Fitting a nanobody to the surface of CutA

This site on CutA, a divalent-cation tolerance protein from a candidate division WOR-3 bacterium, mixes aromatic and aliphatic side chains with glutamates, lysines and exposed backbone. A binder has to cover the nonpolar groups while finding partners for the polar ones it takes out of water.

Target sequence: MEENIILIICTFPDKDSALKVSKFLIQNKLAACVNIFPCESFFYWENKLSEEKEYIAFIKTREKLFEKVKKEIEKIHPYSIPEIISFKISNVNEKYFEWVLRETKEVNI

Starting nanobody: EVQLVESGGGLVQAGGSLRLSCAASGRTDSINSMGWFRQAPGKERTFVARIFVSSGKIYYADSVKGRFTISRDNAKNTVYLQMNSLKPEDTAIYYCAATLPGLHRQNGWYWGQGTQVTVSS

Folding the sequences together gives this model.
């Protein structure tokens, strides 16, 4: 297969910010589907263990759209160090793969 | 914690220019980014421009790219929006916005009270 699809993971401080980004990506055909889950996060920040309730988004789209998705998220994301990471989808059923391609823009020059 | 005060809005004819200013006060030494959003009547607030303090990286909405310029002065806590080639579609309340440092904080954007920009045809 010459075309690849990816899962992008991005976390948000609240549901409304996750929804705003998700709707924008879907409406502009930058993503085919976004799943949003509540999560609990643990990390050190400023030498203190932080415990935060957040929302995580699973964004399914074309590999070639990663940079455009990242740029659009960075425009409005409230965090100074937003999490925007991706995984290549190694295996996918044929109908879902075709659907992702139908629902997303092809990358032009 | 951070207060934002916009100025420079007004009425202008299409094709004209305006310059908006936003002064930040309070805990300004912690500001990560500053920017502008706008809200047209009956619409949701939308992104216009953003500048990151440390890196100087700048983003624009596609609809204003090439016409609007965001900048920060030497004092570091005032941001400007130079708006050129204004169109009636640019009519909106313009909000200054700021973020503080954070990786996984509950804090979102801090907002000013807004300044009205009206572009007549």
């Amino acid at each position: 297969m010459e075309e690849n699809i990816i899962l992008i993971i991005c976390t948000f401080p609240d549901k409304d910010s996750a929804l705003k980004v998700s709707k924008f990506l879907i409406q502009n055909k930058l993503a085919a589907c976004v799943n949003i889950f509540p999560c609990e996060s643990f990390f050190y920040w400023e030498n203190k263990l932080s415990e935060e309730k957040e929302y995580i988004a699973f964004i399914k789209t074309r590999e070639k759209l990663f940079e455009k998705v990242k740029k659009e998220i960075e425009k409005i994301h409230p965090y100074s160090i937003p999490e925007i990471i991706s995984f290549k989808i190694s295996n996918v059923n044929e109908k879902y793969f075709e659907w992702v391609l139908r629902e997303t823009k092809e990358v032009n020059i | 914690e951070v207060q934002l005060v916009e100025s420079g809005g007004g009425l202008v004819q299409a094709g004209g220019s305006l310059r908006l200013s936003c002064a930040a006060s309070g805990r300004t030494d912690s500001i990560n980014s500053m920017g502008w959003f706008r809200q047209a009547p009956g619409k949701e607030r939308t992104f216009v421009a953003r500048i990151f303090v440390s890196s100087g990286k700048i983003y624009y909405a596609d609809s204003v790219k090439g016409r609007f310029t965001i900048s920060r002065d030497n004092a570091k806590n005032t941001v400007y929006l130079q708006m050129n080639s204004l169109k009636p579609e640019d009519t909106a309340i313009y909000y200054c916005a700021a973020t503080l440092p954070g990786l996984h904080r509950q804090n979102g954007w801090y907002w000013g009270q807004g300044t009205q920009v009206t572009v007549s045809s």

All structures and binding outcomes here are computed, and none has been tested by experiment. Numbering is sequential along each chain and follows no antibody scheme. Each round makes substitutions in the template, the best nanobody so far.

Round 1 changes the binder's CDR3 loop: T to Q at position 99, P to L at 101 and G to L at 108. T99 rests on target P78, P101 grazes target W45 and S80, and G108 grazes P78. Predicted affinity falls, and the template stays. No reliable pose emerges, so contacts cannot explain the loss.

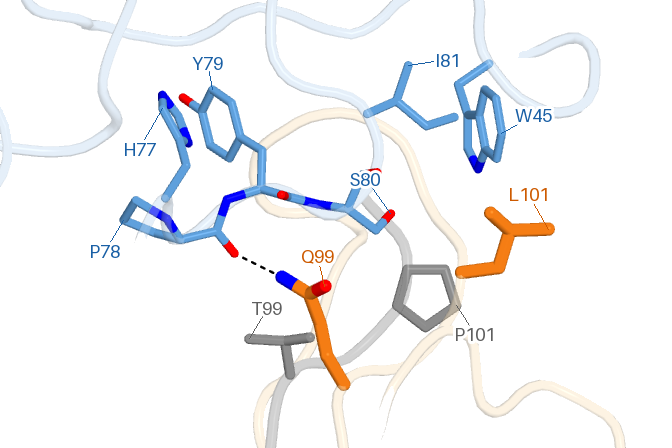
Substitutions at 99 and 101 near target W45, P78 and S80, with old side chains gray, new ones orange and target residues blue. Each close-up shows one of several predicted models, with close polar atoms joined by dashes; only those that persist from model to model count as bonds in the text.

Round 2 tries H to R at position 104 and R to G at 105. H104 contacts target F43 and E52 and hydrogen-bonds to E54, while the R105 backbone bonds to target Y79. Predicted binding is about the same, and neither substitution is kept. R104 forms salt bridges with target E54 and E83 and hydrogen bonds with T11 and Y79. G105 loses its bond, which may offset those gains.

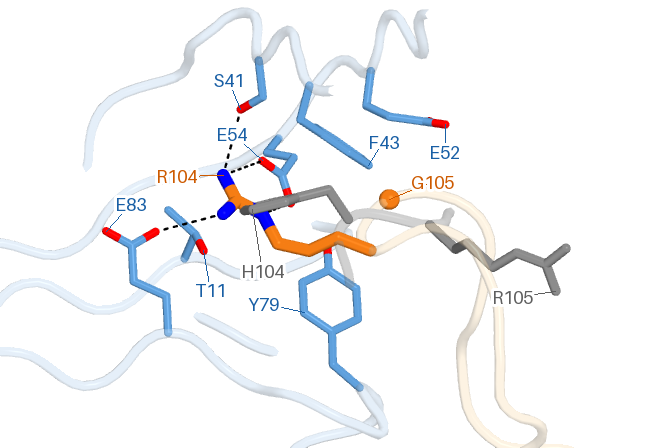
Substitutions at 104 and 105 near target E54, Y79 and E83.

Round 3 combines N to D at position 32 in CDR1, R to T at 105 and Q to R at 106. N32 lies against target S80, R105 bonds to Y79, and Q106 brushes P13. The variant ranks about level, leaving the template unchanged. D32 gains a hydrogen bond to S80 while binder G102 loses its backbone-to-backbone bond there, possibly an even trade.

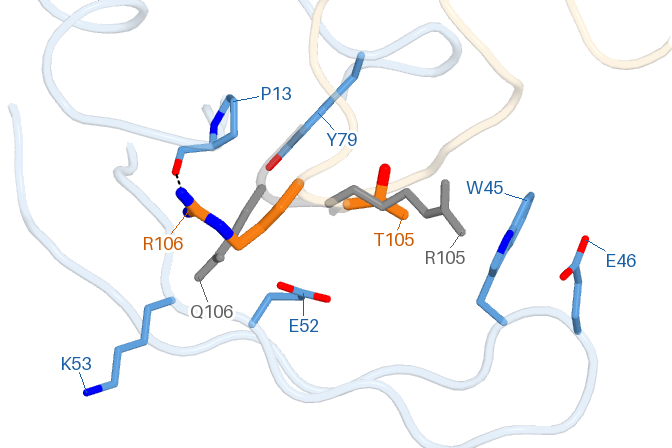
Substitutions at 105 and 106 near target P13, E52 and Y79.

Round 4 makes T to V at position 99, L to P at 103 and R to T at 105. On the target, T99 touches P78, L103 covers F43, W45 and I81, and R105 bonds to Y79. Predicted affinity rises, and this becomes the template. V99 spans target P78, Y79 and S80, P103 keeps F43 and W45, and T105 meets E52. Binder D62 also no longer sits near the like charge of target E72. Broader packing and a stiffer loop may help, though no substitution can be credited alone.

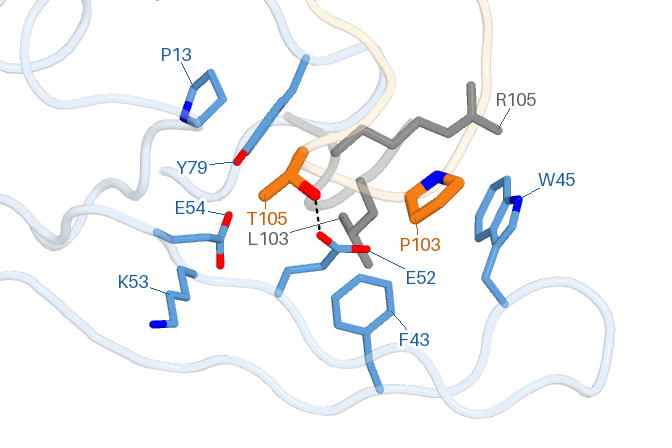
Substitutions at 103 and 105 near target F43, W45 and E52.

Round 5 tries F to M at position 52 in CDR2 and P to S at 103. F52 only skims target E74, while P103 sits on F43 and W45. Predicted binding is much weaker. There is no dependable pose, but a small polar serine plausibly suits those aromatic rings poorly.

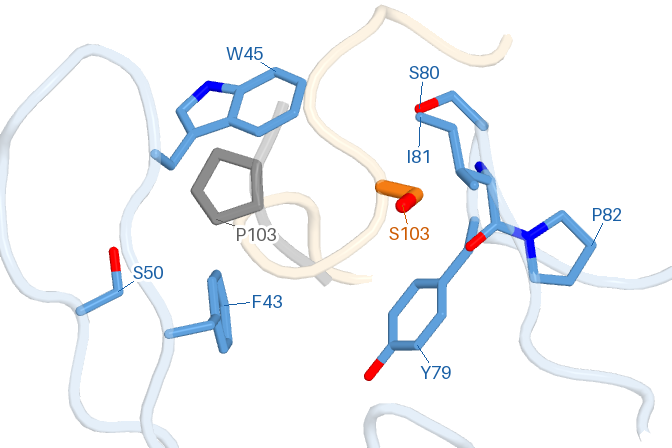
P to S at 103, overlaid on the template's pose, near target F43 and W45.

Round 6 alters the same residues, beside target E74 and the aromatic pair, with F to Y at position 52 and P to R at 103. The variant ranks lower. Y52 bonds to the E74 backbone, and R103 bonds to target T11 and forms a salt bridge with E54. However, position 103 leaves W45, and binder H104 loses F43. The new polar contacts may not repay the lost packing.

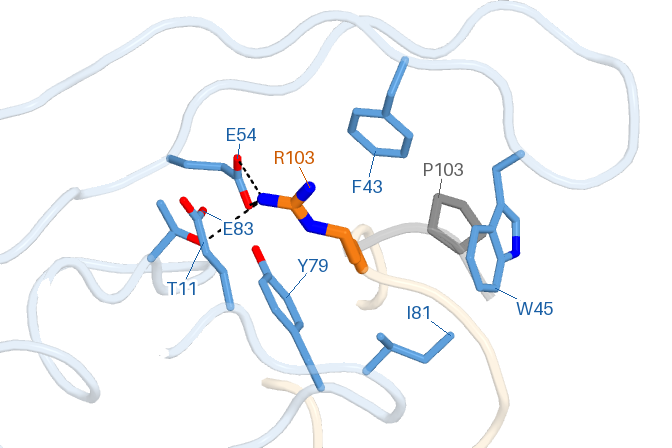
P to R at 103 near target T11, F43, W45 and E54.

Round 7 makes Y to W at position 59 in CDR2 and G to T at 102. Y59 lies along target helix residues K71, E74 and K75 and hydrogen-bonds to E74, while G102 brushes W45 and S80. Predicted affinity falls sharply, with no trustworthy pose. Tryptophan lacks tyrosine's hydroxyl and threonine lacks glycine's backbone freedom, so either could be responsible.

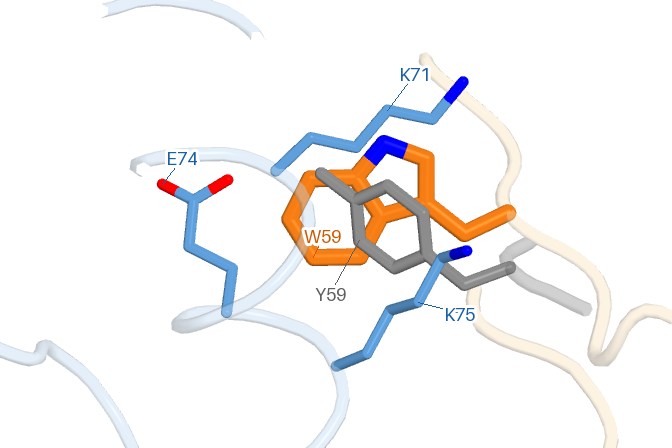
Y to W at 59 near target K71, E74 and K75.

Round 8 pairs N to L at position 32 with H to R at 104. N32 touches target S80, and H104 touches F43. The variant ranks far lower and cannot be placed reliably. Since R104 is tolerated in round 2, suspicion falls on the nonpolar leucine beside a serine, although the templates differ.

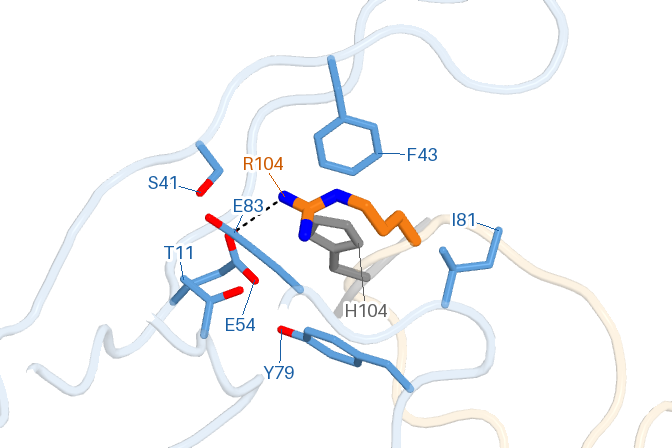
H to R at 104 near target F43, E54 and E83.

Round 9 pairs V to P at position 99 with H to R at 104. V99 covers target P78 through S80, and H104 meets F43. This variant is predicted to bind much more weakly. R104 bonds to target T11 and pairs with E54, but P99 merely grazes P78, and binder W109 loses its bond to the backbone of target I76. Proline may distort the base of CDR3.

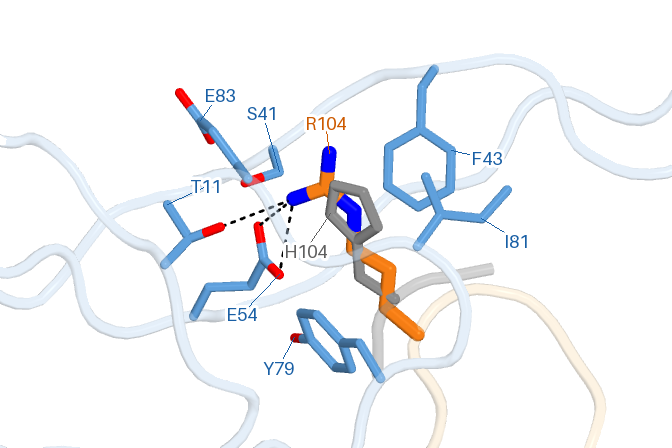
H to R at 104 near target T11, F43 and E54.

Round 10 pairs H to R at position 104 with Q to R at 106. H104 rests on target F43, and Q106 skims E52. Predicted binding is stronger, and both substitutions enter the template. R104 bridges target E54 and E83, lies against F43 and Y79, and bonds to Y79 through its backbone. R106 has no lasting contact. Charge pairing at 104 is the likeliest reason, though its earlier outcomes show that the accompanying substitutions matter.

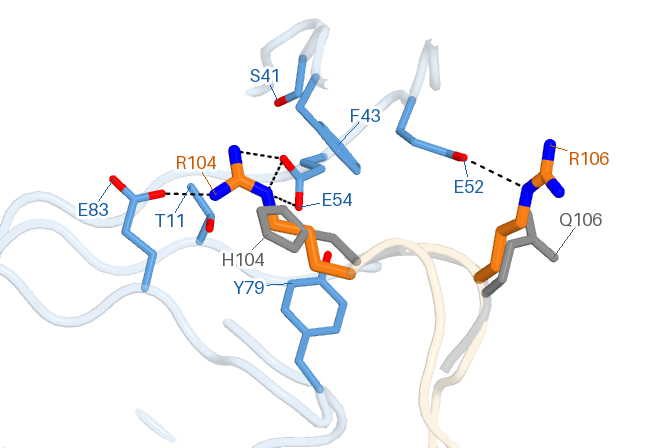
Substitutions at 104 and 106 with target E54, Y79 and E83.

Round 11 tries Y to Q at position 59 and P to I at 103. Y59 lies on the target helix, and P103 on F43 and W45. Predicted affinity falls steeply. No convincing pose remains, but losing the ring against the helix, loosening the loop, or both could account for it.

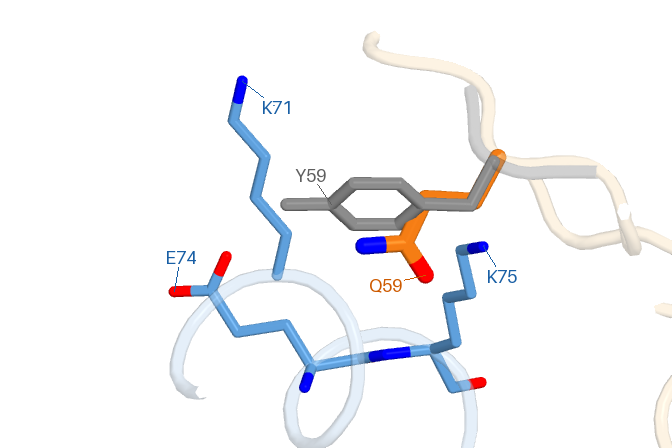
Y to Q at 59, overlaid on the template's pose, near target K71, E74 and K75.

Round 12 makes N to D at position 32 and P to L at 101. N32 contacts target S80, and P101 grazes W45 and S80. The variant is predicted to bind more tightly and becomes the template. D32 still rests on S80 and L101 hardly reaches it, so the contacts do not explain the gain.

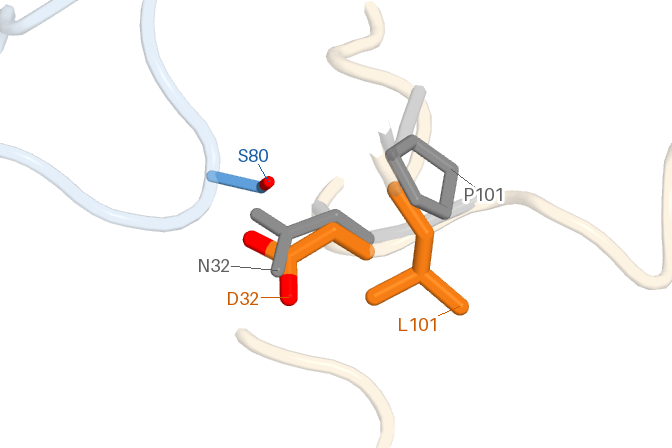
Substitutions at 32 and 101 near target S80.

Round 13 combines F to L at position 52 with G to R at 108. The old residues lightly touch target E74 and P78, respectively. The variant ranks far lower. L52 has no stable contact, R108 reaches target P13, and binder D62 gains a salt bridge with K75. Meanwhile, binder V99 loses Y79 and G102 loses a backbone bond to S80, suggesting that bulk at 108 displaces CDR3.

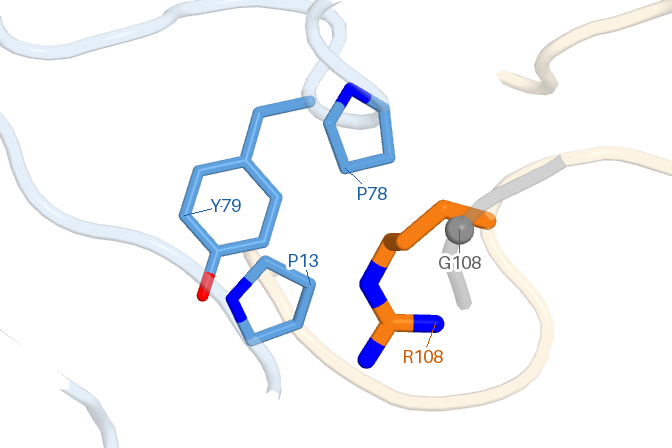
G to R at 108 near target P13, P78 and Y79.

Round 14 tries R to N at position 50 in CDR2 and L to T at 101. R50 hydrogen-bonds to the backbone of target E74 and H77, while L101 skims S80. Predicted binding is far weaker, and the pose is uncertain. Asparagine is probably too short to reach the backbone groups that arginine holds.

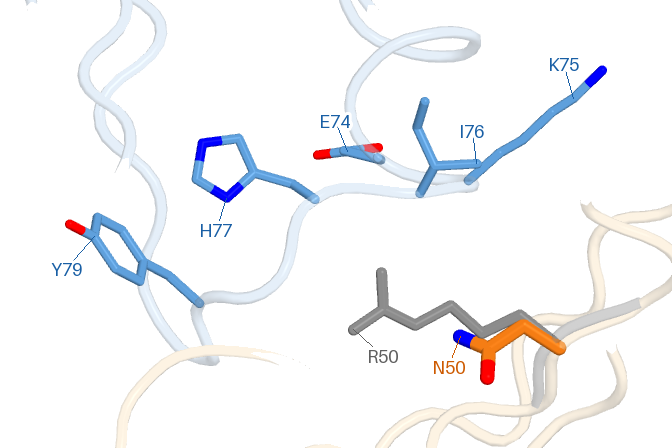
R to N at 50, overlaid on the template's pose, near target E74 and H77.

Round 15 makes F to V at position 52 and Y to H at 59. F52 brushes target E74, while Y59 bonds to it and lies against K71 and K75. Predicted affinity falls a long way, with no reliable pose. The smaller side chains may cover the helix poorly.

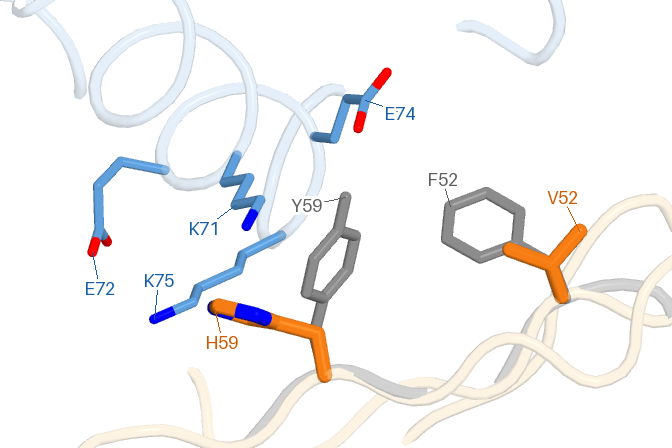
Substitutions at 52 and 59, overlaid on the template's pose, near target K71, E74 and K75.

Round 16 combines D to Q at position 32 with Y to A at 59. D32 touches target S80, and Y59 covers K71, E74 and K75. The variant is predicted to bind far more weakly. Its placement is unresolved, but alanine removes both ring and hydroxyl, a likely cost.

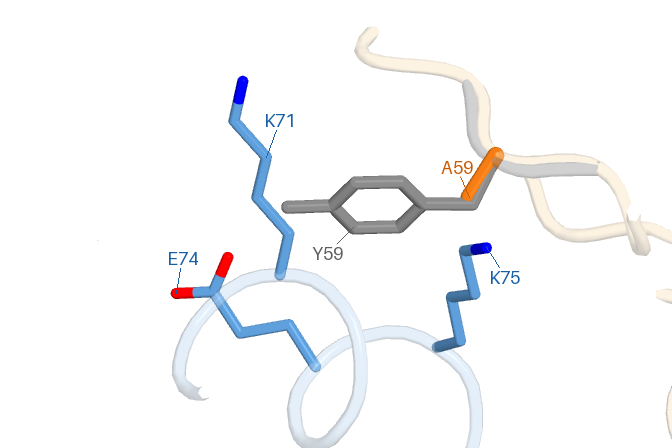
Y to A at 59, overlaid on the template's pose, near target K71, E74 and K75.

The best design is the template from round 12, which also carries the substitutions of rounds 4 and 10. It ranks far higher than the starting nanobody, and its interface is modelled with confidence.

Final sequence: EVQLVESGGGLVQAGGSLRLSCAASGRTDSIDSMGWFRQAPGKERTFVARIFVSSGKIYYADSVKGRFTISRDNAKNTVYLQMNSLKPEDTAIYYCAAVLLGPRTRNGWYWGQGTQVTVSS

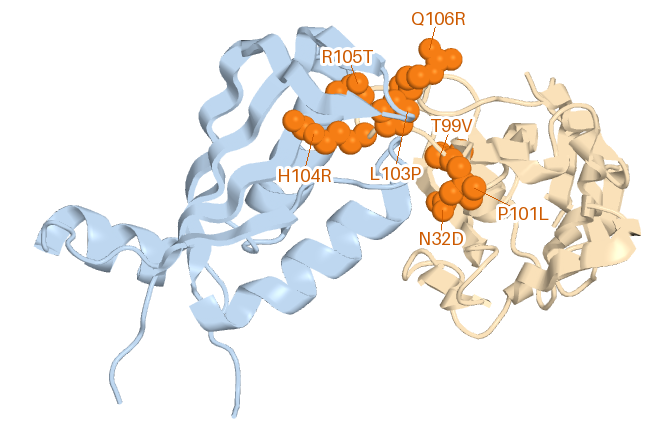
The final complex, with the target pale blue, the binder pale orange and substituted side chains as orange spheres.

Against the target's helix, the predictions favor a binder with tyrosine at 59 for packing and a bond to E74, and a long hydrogen-bond donor, arginine, at 50. Binder F37, F47 and W109 cover target I76, and binder K57 pairs with E74. In CDR3, they favor valine at 99 over target P78 through S80, proline at 103 against F43 and W45, arginine at 104 for E54 and E83, and threonine at 105 beside E52. Position 32 fares best with a short polar side chain next to target S80.

The predictions disfavor designs that replace binder R50, F52, Y59 or P103, enlarge G102 or G108, or put proline at 99, although each of these changes comes with another substitution. They favor added salt bridges only where the surrounding packing and backbone hydrogen bonds survive.